Target, a cyanovirin-N domain-containing protein from Aspergillus: MKLHFALSLFTLAPIVWAADYLSTCSDCRLASSDPPNLSCACQTLDGSDRTTTINLNTCIINAGGILRQQRRGNFAGSCDSISYSANGDLKALCRNGVKDDSDNWITINLNDVLSNFDGNLGC

Starting binder, a nanobody: QVQLVESGGGLVQPGGSLRLSCAASGFTISNYSLYWVRQAPGKGPEWLSHMDANGDTTKYTDSVKGRFTISRDNAKNTLYLQMNSLKPDDTAVYYCVAVESDGNFLPYWGQGTQVTVSS

Residues are numbered sequentially along each chain, not by an antibody scheme. The site includes the target's Trp17, Leu45, Thr58, the neighbouring Arg71 and Arg72, and the stretch from Phe117 to Cys123. The binder meets it with all three CDR loops and part of its framework. Every structure and effect on binding here is computed, not measured.

## Step 1: positions 35 and 108

What verdict would you give Tyr35Arg with Tyr108His?

Result: Very unfavourable; predicted binding falls sharply. In the starting binder, Tyr35 of CDR1 rests against target Phe117, and Tyr108 of CDR3 lies along target Arg71 and hydrogen-bonds to it. Putting a charge beside a phenyl ring or shortening the partner of Arg71 could each be costly, but the variant cannot be placed reliably. The starting binder remains the working design.

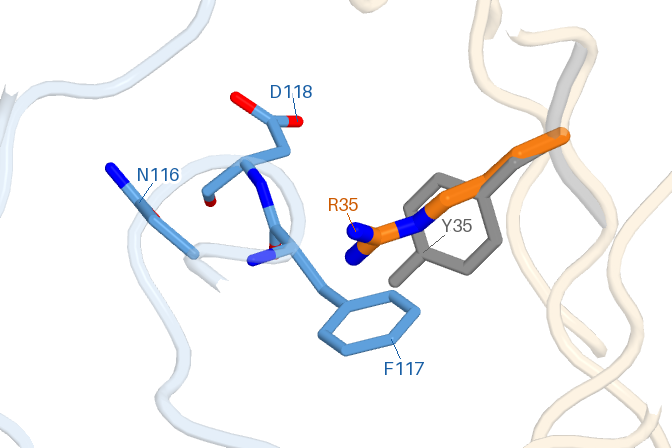
Tyr35Arg, laid onto the earlier pose near target Asn116, Phe117 and Asp118, with the old side chain gray, the new one orange and target residues blue. Here and below, any dashes link polar atoms that lie close in one sampled model; the text follows the consensus of the predictions, so the two can differ.

## Step 2: positions 52 and 104

Imagine a binder differing from the working design only by Asp52Ser and Asn104Asp. How would its affinity compare?

Result: Higher predicted affinity. Position 52 in CDR2 has no consistent target contact either way. In CDR3, Asn104 only grazes target Arg72, whereas the negatively charged Asp104 forms a salt bridge with it. That is a plausible source of the gain, though neither substitution is tried alone. Both enter the working design.

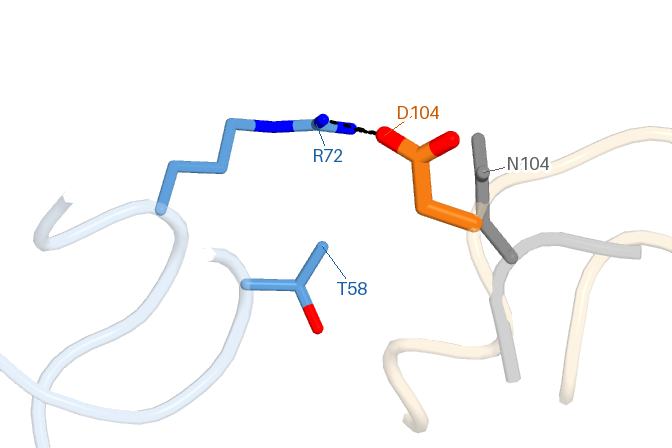
Asn104Asp beside target Thr58 and Arg72.

## Step 3: positions 35 and 104

If I introduce Tyr35Arg and Asp104Glu, does binding go down?

Result: Yes, it is predicted to drop steeply. No dependable complex emerges, so the fate of the salt bridge to target Arg72 is unknown. Glutamate preserves the charge at 104, while arginine again replaces the ring beside target Phe117, making Arg35 the stronger suspect. Neither is kept.

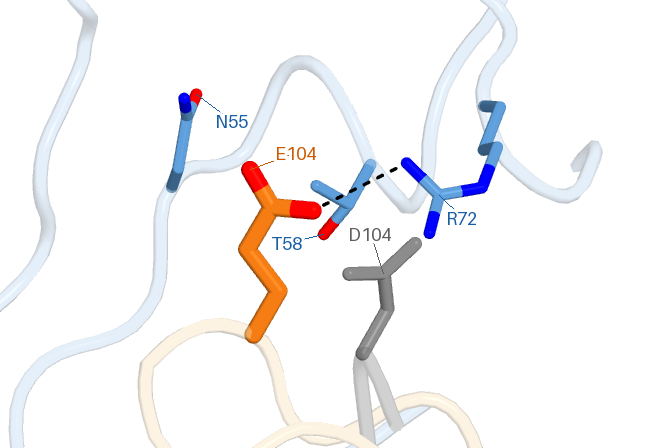
Asp104Glu near target Asn55, Thr58 and Arg72.

## Step 4: positions 105 and 106

If Phe105Thr and Leu106Ser were made, would binding suffer?

Result: Yes, modelled binding suffers badly. In CDR3, Phe105 covers target Phe117, Asn120 and Gly122, but Thr105 finds no lasting contact. Leu106 spans target Thr58, Arg71 and Arg72; Ser106 still touches Arg71 and hydrogen-bonds to the Thr58 backbone, but leaves Arg72. Binder Pro107 also loses its backbone hydrogen bond to Arg71. Small polar groups apparently cannot replace so much nonpolar surface, and both are discarded.

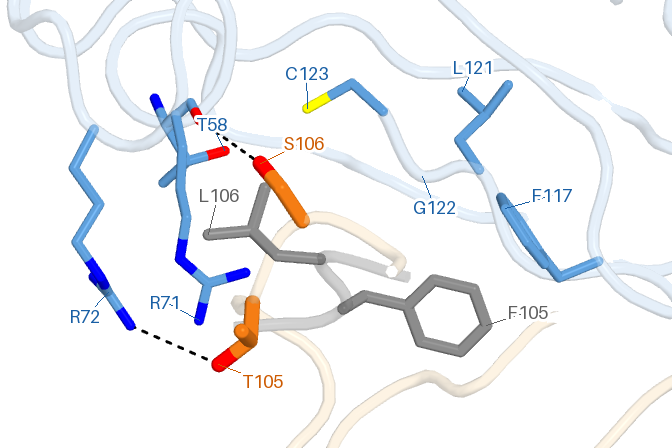
Phe105Thr and Leu106Ser among target Thr58, Arg71, Arg72, Phe117 and Gly122.

## Step 5: positions 54 and 105

Gain, loss or no change from Asn54Ser with Phe105Tyr?

Result: Essentially no predicted change. Binder position 54, in CDR2, has no regular target partner before or after. Tyr105 keeps the ring against target Phe117 and Asn120, gives up Gly122, and hydrogen-bonds to Asn120 and, backbone to backbone, to Cys123. The hydroxyl seems tolerated without bringing a net benefit. The working design stands.

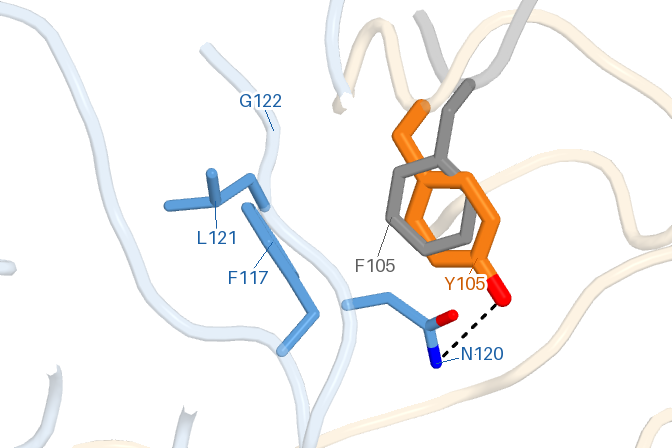
Phe105Tyr beside target Phe117, Asn120, Leu121 and Gly122.

## Step 6: positions 35 and 108

How would you judge Tyr35Ser with Tyr108His?

Result: Very unfavourable; expected binding plunges, and the binder's placement becomes uncertain. Serine removes the ring that meets target Phe117, and histidine offers target Arg71 a smaller face. Since His108 also appears in step 1, the blame cannot be pinned on position 35. Both tyrosines stay.

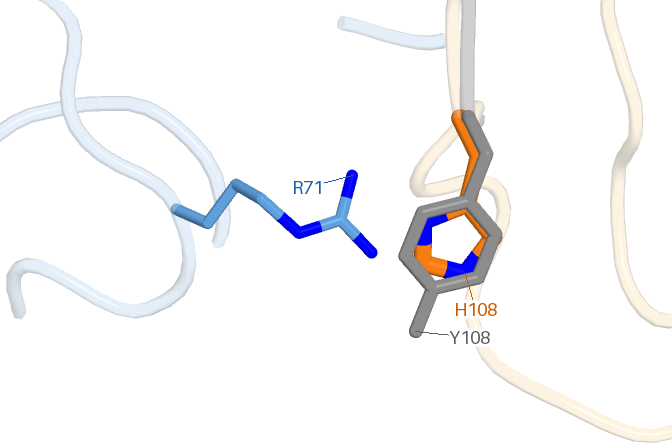
Tyr108His next to target Arg71.

## Step 7: positions 104 and 108

Picture the working design with Asp104Glu and Tyr108Arg. How would its affinity compare?

Result: Higher predicted affinity. The longer Glu104 preserves the salt bridge to target Arg72. Arg108 lies against target Arg71 as the tyrosine does, but brings positive charges together, and binder Val99 loses touch with target Phe117. These contacts do not explain the gain, though it strengthens the case against Arg35 in step 3. Both substitutions are carried forward.

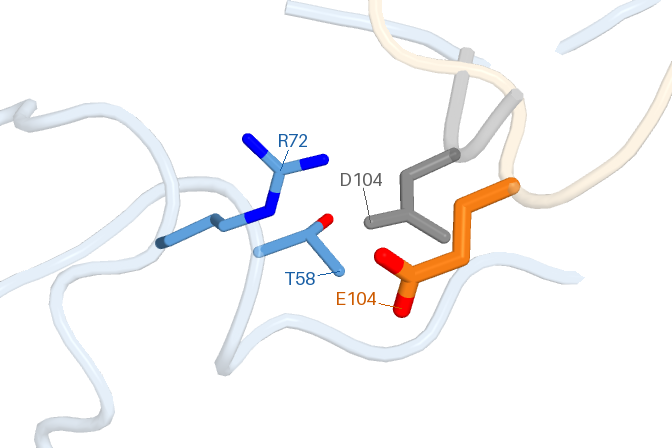
Asp104Glu beside target Thr58 and Arg72.

## Step 8: positions 59 and 105

If I introduce Lys59His and Phe105Val, does binding go down?

Result: Yes, it falls a long way in the prediction, with no trustworthy arrangement to inspect. Lys59 of CDR2 touches target Leu45 and forms salt bridges with Asp46 and Asp118; histidine is shorter and mostly uncharged. Valine offers far less surface than Phe105 spreads over target Phe117 and Asn120 to Gly122. Either loss could matter, and neither substitution is adopted.

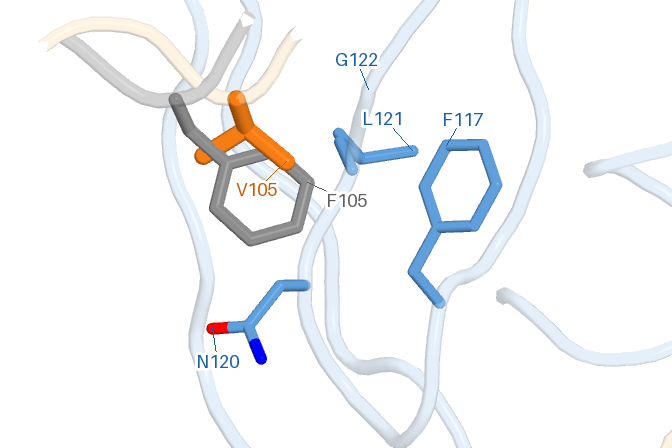
Phe105Val near target Phe117, Asn120, Leu121 and Gly122.

## Step 9: positions 59 and 107

Would binding suffer from Lys59Asn with Pro107Tyr?

Result: Yes, predicted binding suffers heavily. Asn59 hydrogen-bonds to target Asp118 but cannot reproduce the lysine's salt bridges. Pro107 of CDR3 nestles against target Phe117, Gly122 and Cys123, with a backbone hydrogen bond to Arg71; Tyr107 merely brushes Cys123. The binder shifts on the target, perhaps because tyrosine is too bulky here. The pair is dropped.

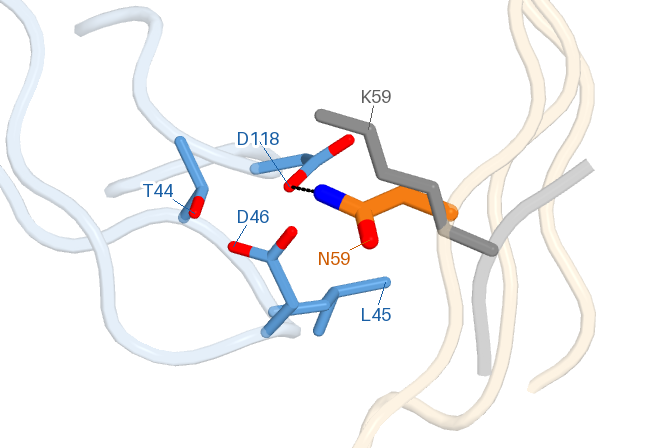
Lys59Asn near target Leu45, Asp46 and Asp118.

## Step 10: positions 50 and 106

Gain, loss or no change from His50Trp with Leu106Pro?

Result: A large predicted loss. His50 of CDR2 hydrogen-bonds to target Asp118, where tryptophan may be too big. Proline removes the leucine side chain and constrains a backbone that hydrogen-bonds to target Arg71. With no credible model of the complex, both explanations remain guesses. The working design is unchanged.

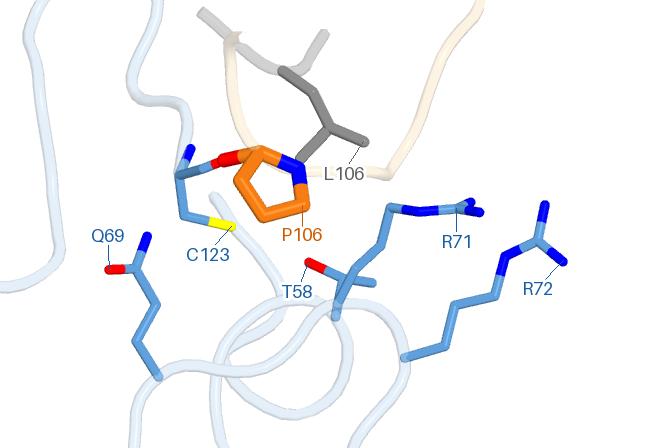
Leu106Pro near target Thr58, Arg71, Arg72 and Cys123.

## Step 11: positions 35 and 106

What is your verdict on Tyr35Phe with Leu106His?

Result: Unfavourable; computed binding goes down. Phe35 retains the contact with target Phe117. His106 touches target Thr58, Arg71 and Cys123, but loses Arg72 and the backbone hydrogen bond to Arg71. The larger disturbance is at 106, suggesting that a flat, polar ring fits less well than leucine, although the missing hydroxyl at 35 may count too. Neither is retained.

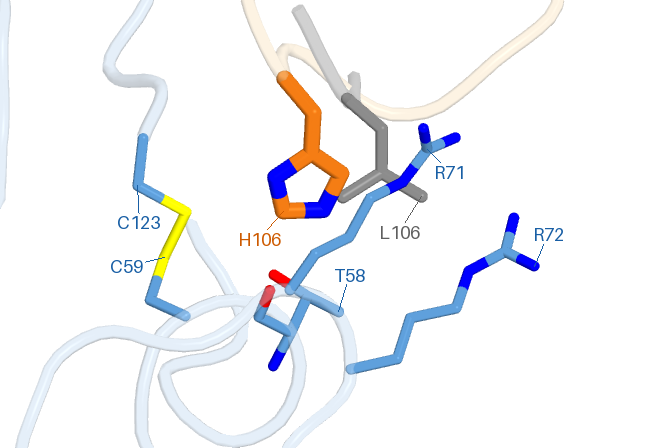
Leu106His among target Thr58, Arg71, Arg72 and Cys123.

## Step 12: positions 105 and 106

Suppose the only differences are Phe105Tyr and Leu106Ile. How would affinity compare?

Result: Lower predicted affinity. Tyr105 again hydrogen-bonds to target Asn120 and the Cys123 backbone. Ile106 still touches target Arg71, but loses the backbone hydrogen bond to it and lets go of Thr58 and Arg72. Because Tyr105 belongs to a neutral pair in step 5, isoleucine is the likelier cause: it branches nearer the backbone, and shape seems to matter alongside hydrophobicity. Both are set aside.

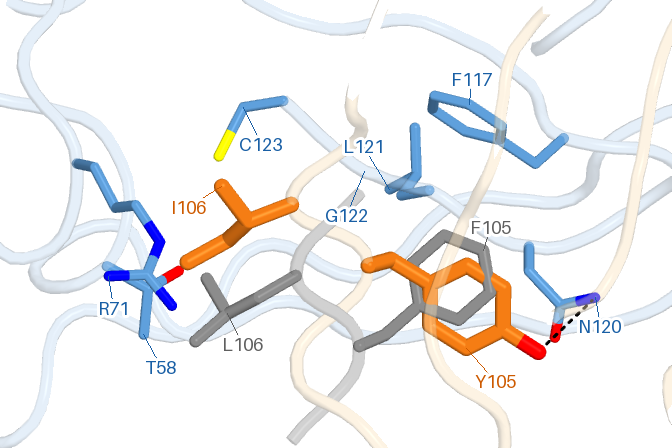
Phe105Tyr and Leu106Ile near target Thr58, Arg71, Phe117, Asn120 and Cys123.

## Step 13: positions 105 and 106

If I introduce Phe105Ile and Leu106Gln, does binding go down?

Result: Yes, it drops in the model. Ile105 keeps most of the phenylalanine's partners, losing target Leu121. Gln106 only skims target Arg71 and leaves Thr58 and Arg72. A polar amide probably replaces leucine poorly against the nonpolar parts of these side chains, but Ile105 may contribute. The working design stays as it is.

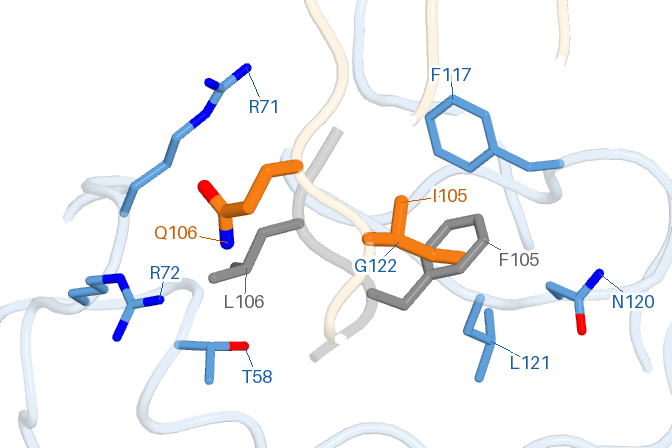
Phe105Ile and Leu106Gln near target Thr58, Arg71, Arg72, Phe117 and Asn120.

## Step 14: positions 106 and 108

If Leu106Arg and Arg108Asn were made, would binding suffer?

Result: Yes, it is expected to suffer severely. Arg106 gives up the leucine's contacts and sets a positive charge near target Arg72. Asn108 relieves the like-charge pairing with target Arg71 but hardly reaches that residue. Lost coverage of the arginines and new repulsion plausibly combine. Neither goes forward.

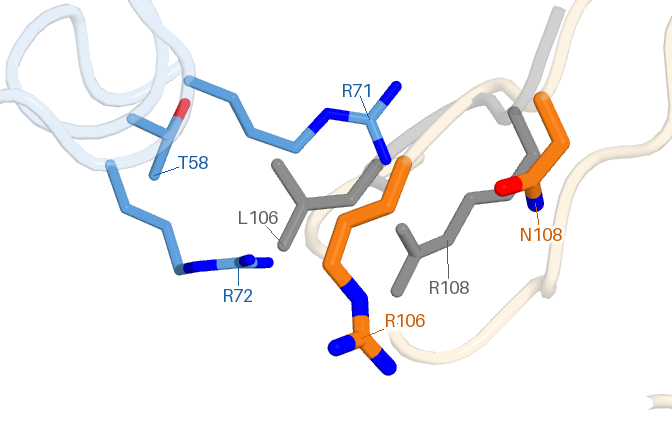
Leu106Arg and Arg108Asn facing target Thr58, Arg71 and Arg72.

## Step 15: positions 59 and 104

Gain, loss or no change from Lys59Leu with Glu104Gln?

Result: A large computed loss, with no well-defined complex. Both substitutions remove a charge used in salt bridging: Lys59 pairs with target Asp46 and Asp118, and Glu104 with target Arg72. Charge complementarity probably matters, though the two effects cannot be separated. Both charged residues remain.

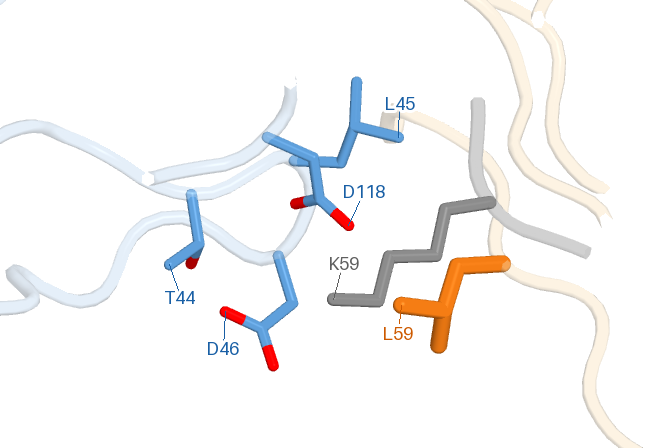
Lys59Leu near target Leu45, Asp46 and Asp118.

## Step 16: positions 107 and 108

What verdict would you give Pro107Ala with Arg108Tyr?

Result: Favourable; predicted binding goes up. Ala107 loses target Gly122 and Cys123 but keeps Phe117 and the backbone hydrogen bond to Arg71. The restored Tyr108 hydrogen-bonds to target Arg71 in place of a like-charge pairing. Binder Tyr35 gains a hydrogen bond to the target's Phe117 backbone, while binder Phe105 leaves Phe117 and Leu121. Less repulsion and a more flexible loop may both help. The pair joins the working design.

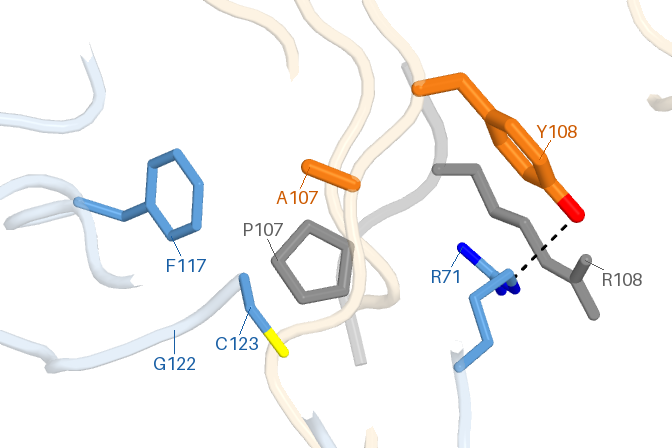
Pro107Ala and Arg108Tyr beside target Arg71, Phe117, Gly122 and Cys123.

## Step 17: positions 104 and 105

Imagine the working design with Glu104Thr and Phe105His. How would its affinity compare?

Result: Comparable predicted affinity. Thr104 forfeits the salt bridge to target Arg72 and makes only glancing contact with target Ile54 and Thr58. His105 keeps the contact with target Asn120 and the backbone bond to Cys123, adding a hydrogen bond to the Leu121 backbone. The effects may cancel, or the salt bridge may be dispensable here. Neither is taken up.

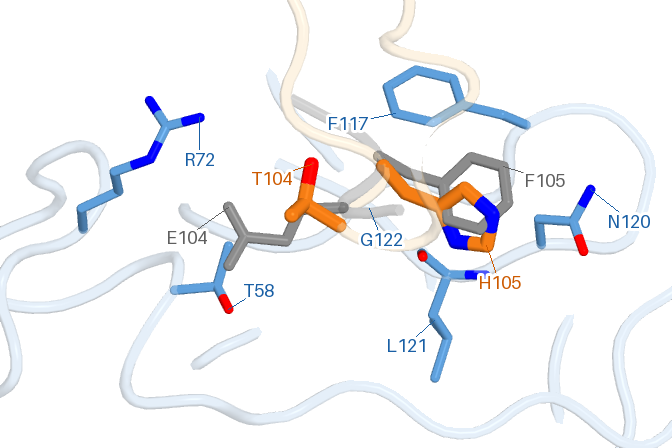
Glu104Thr and Phe105His near target Thr58, Arg72, Asn120 and Leu121.

## Step 18: positions 59 and 100

If I introduce Lys59Ser and Glu100Asp, does binding go down?

Result: Yes, modelled binding drops. Ser59 scarcely reaches target Leu45 and Asp118, and the salt bridge to Asp118 disappears. Glu100 of CDR3 forms salt bridges with target Arg71 and Arg72, whereas the shorter Asp100 holds no stable contact. Reach seems to matter as well as charge. Both substitutions are rejected.

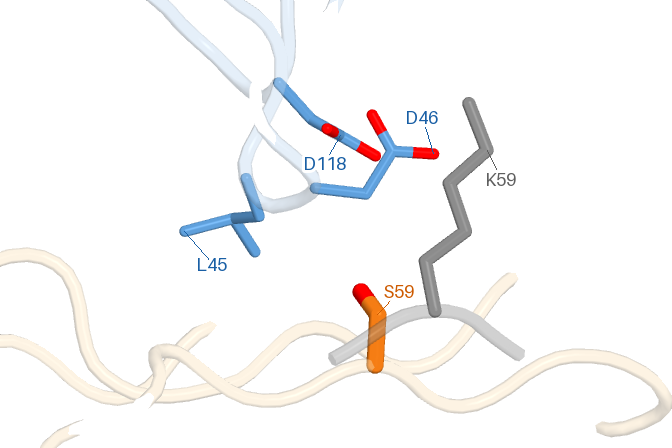
Lys59Ser near target Leu45, Asp46 and Asp118.

## What the predictions favor

The best design overall is the one from step 16: QVQLVESGGGLVQPGGSLRLSCAASGFTISNYSLYWVRQAPGKGPEWLSHMSANGDTTKYTDSVKGRFTISRDNAKNTLYLQMNSLKPDDTAVYYCVAVESDGEFLAYWGQGTQVTVSS

It differs from the start by Asp52Ser, Asn104Glu and Pro107Ala. It is predicted to bind far better, and its interface is modelled with confidence.

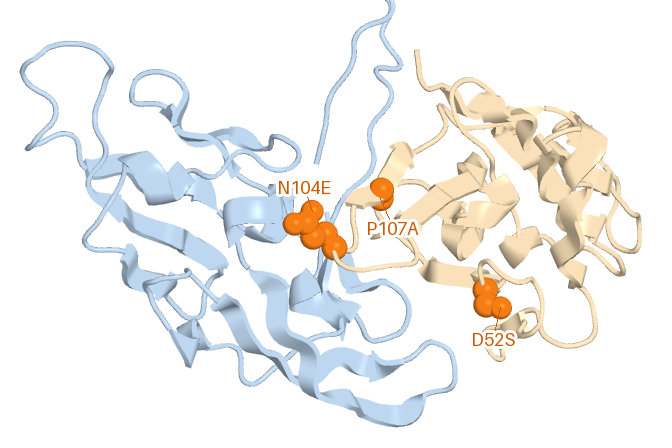
The final complex, with the target pale blue, the binder pale orange and side chains that differ from the start as orange spheres.

Because substitutions come in pairs, single-position preferences are inferences. Around target Arg71 and Arg72, the predictions favor leucine at binder position 106, where every replacement appears in a poorer variant. They also favor the reach of glutamate at 100 and an acid at 104, although threonine there holds level alongside His105. Tyrosine suits 108, with arginine also workable.

Around target Phe117 and Asp118, they favor Tyr35, the hydrogen-bonding His50 and the long, positive Lys59. Against the target's Asn120 to Cys123 stretch, position 105 does best with a ring, whether phenylalanine, tyrosine or histidine, and 107 with a compact residue such as alanine. Framework Trp109 meets target Trp17 at both start and finish, but is never varied.

The changes to avoid, on these predictions, are removing the ring at 35 or 105, shortening or neutralising 59, adding bulk at 50 or 107, and giving up leucine at 106, especially for a positive charge beside the target's arginines.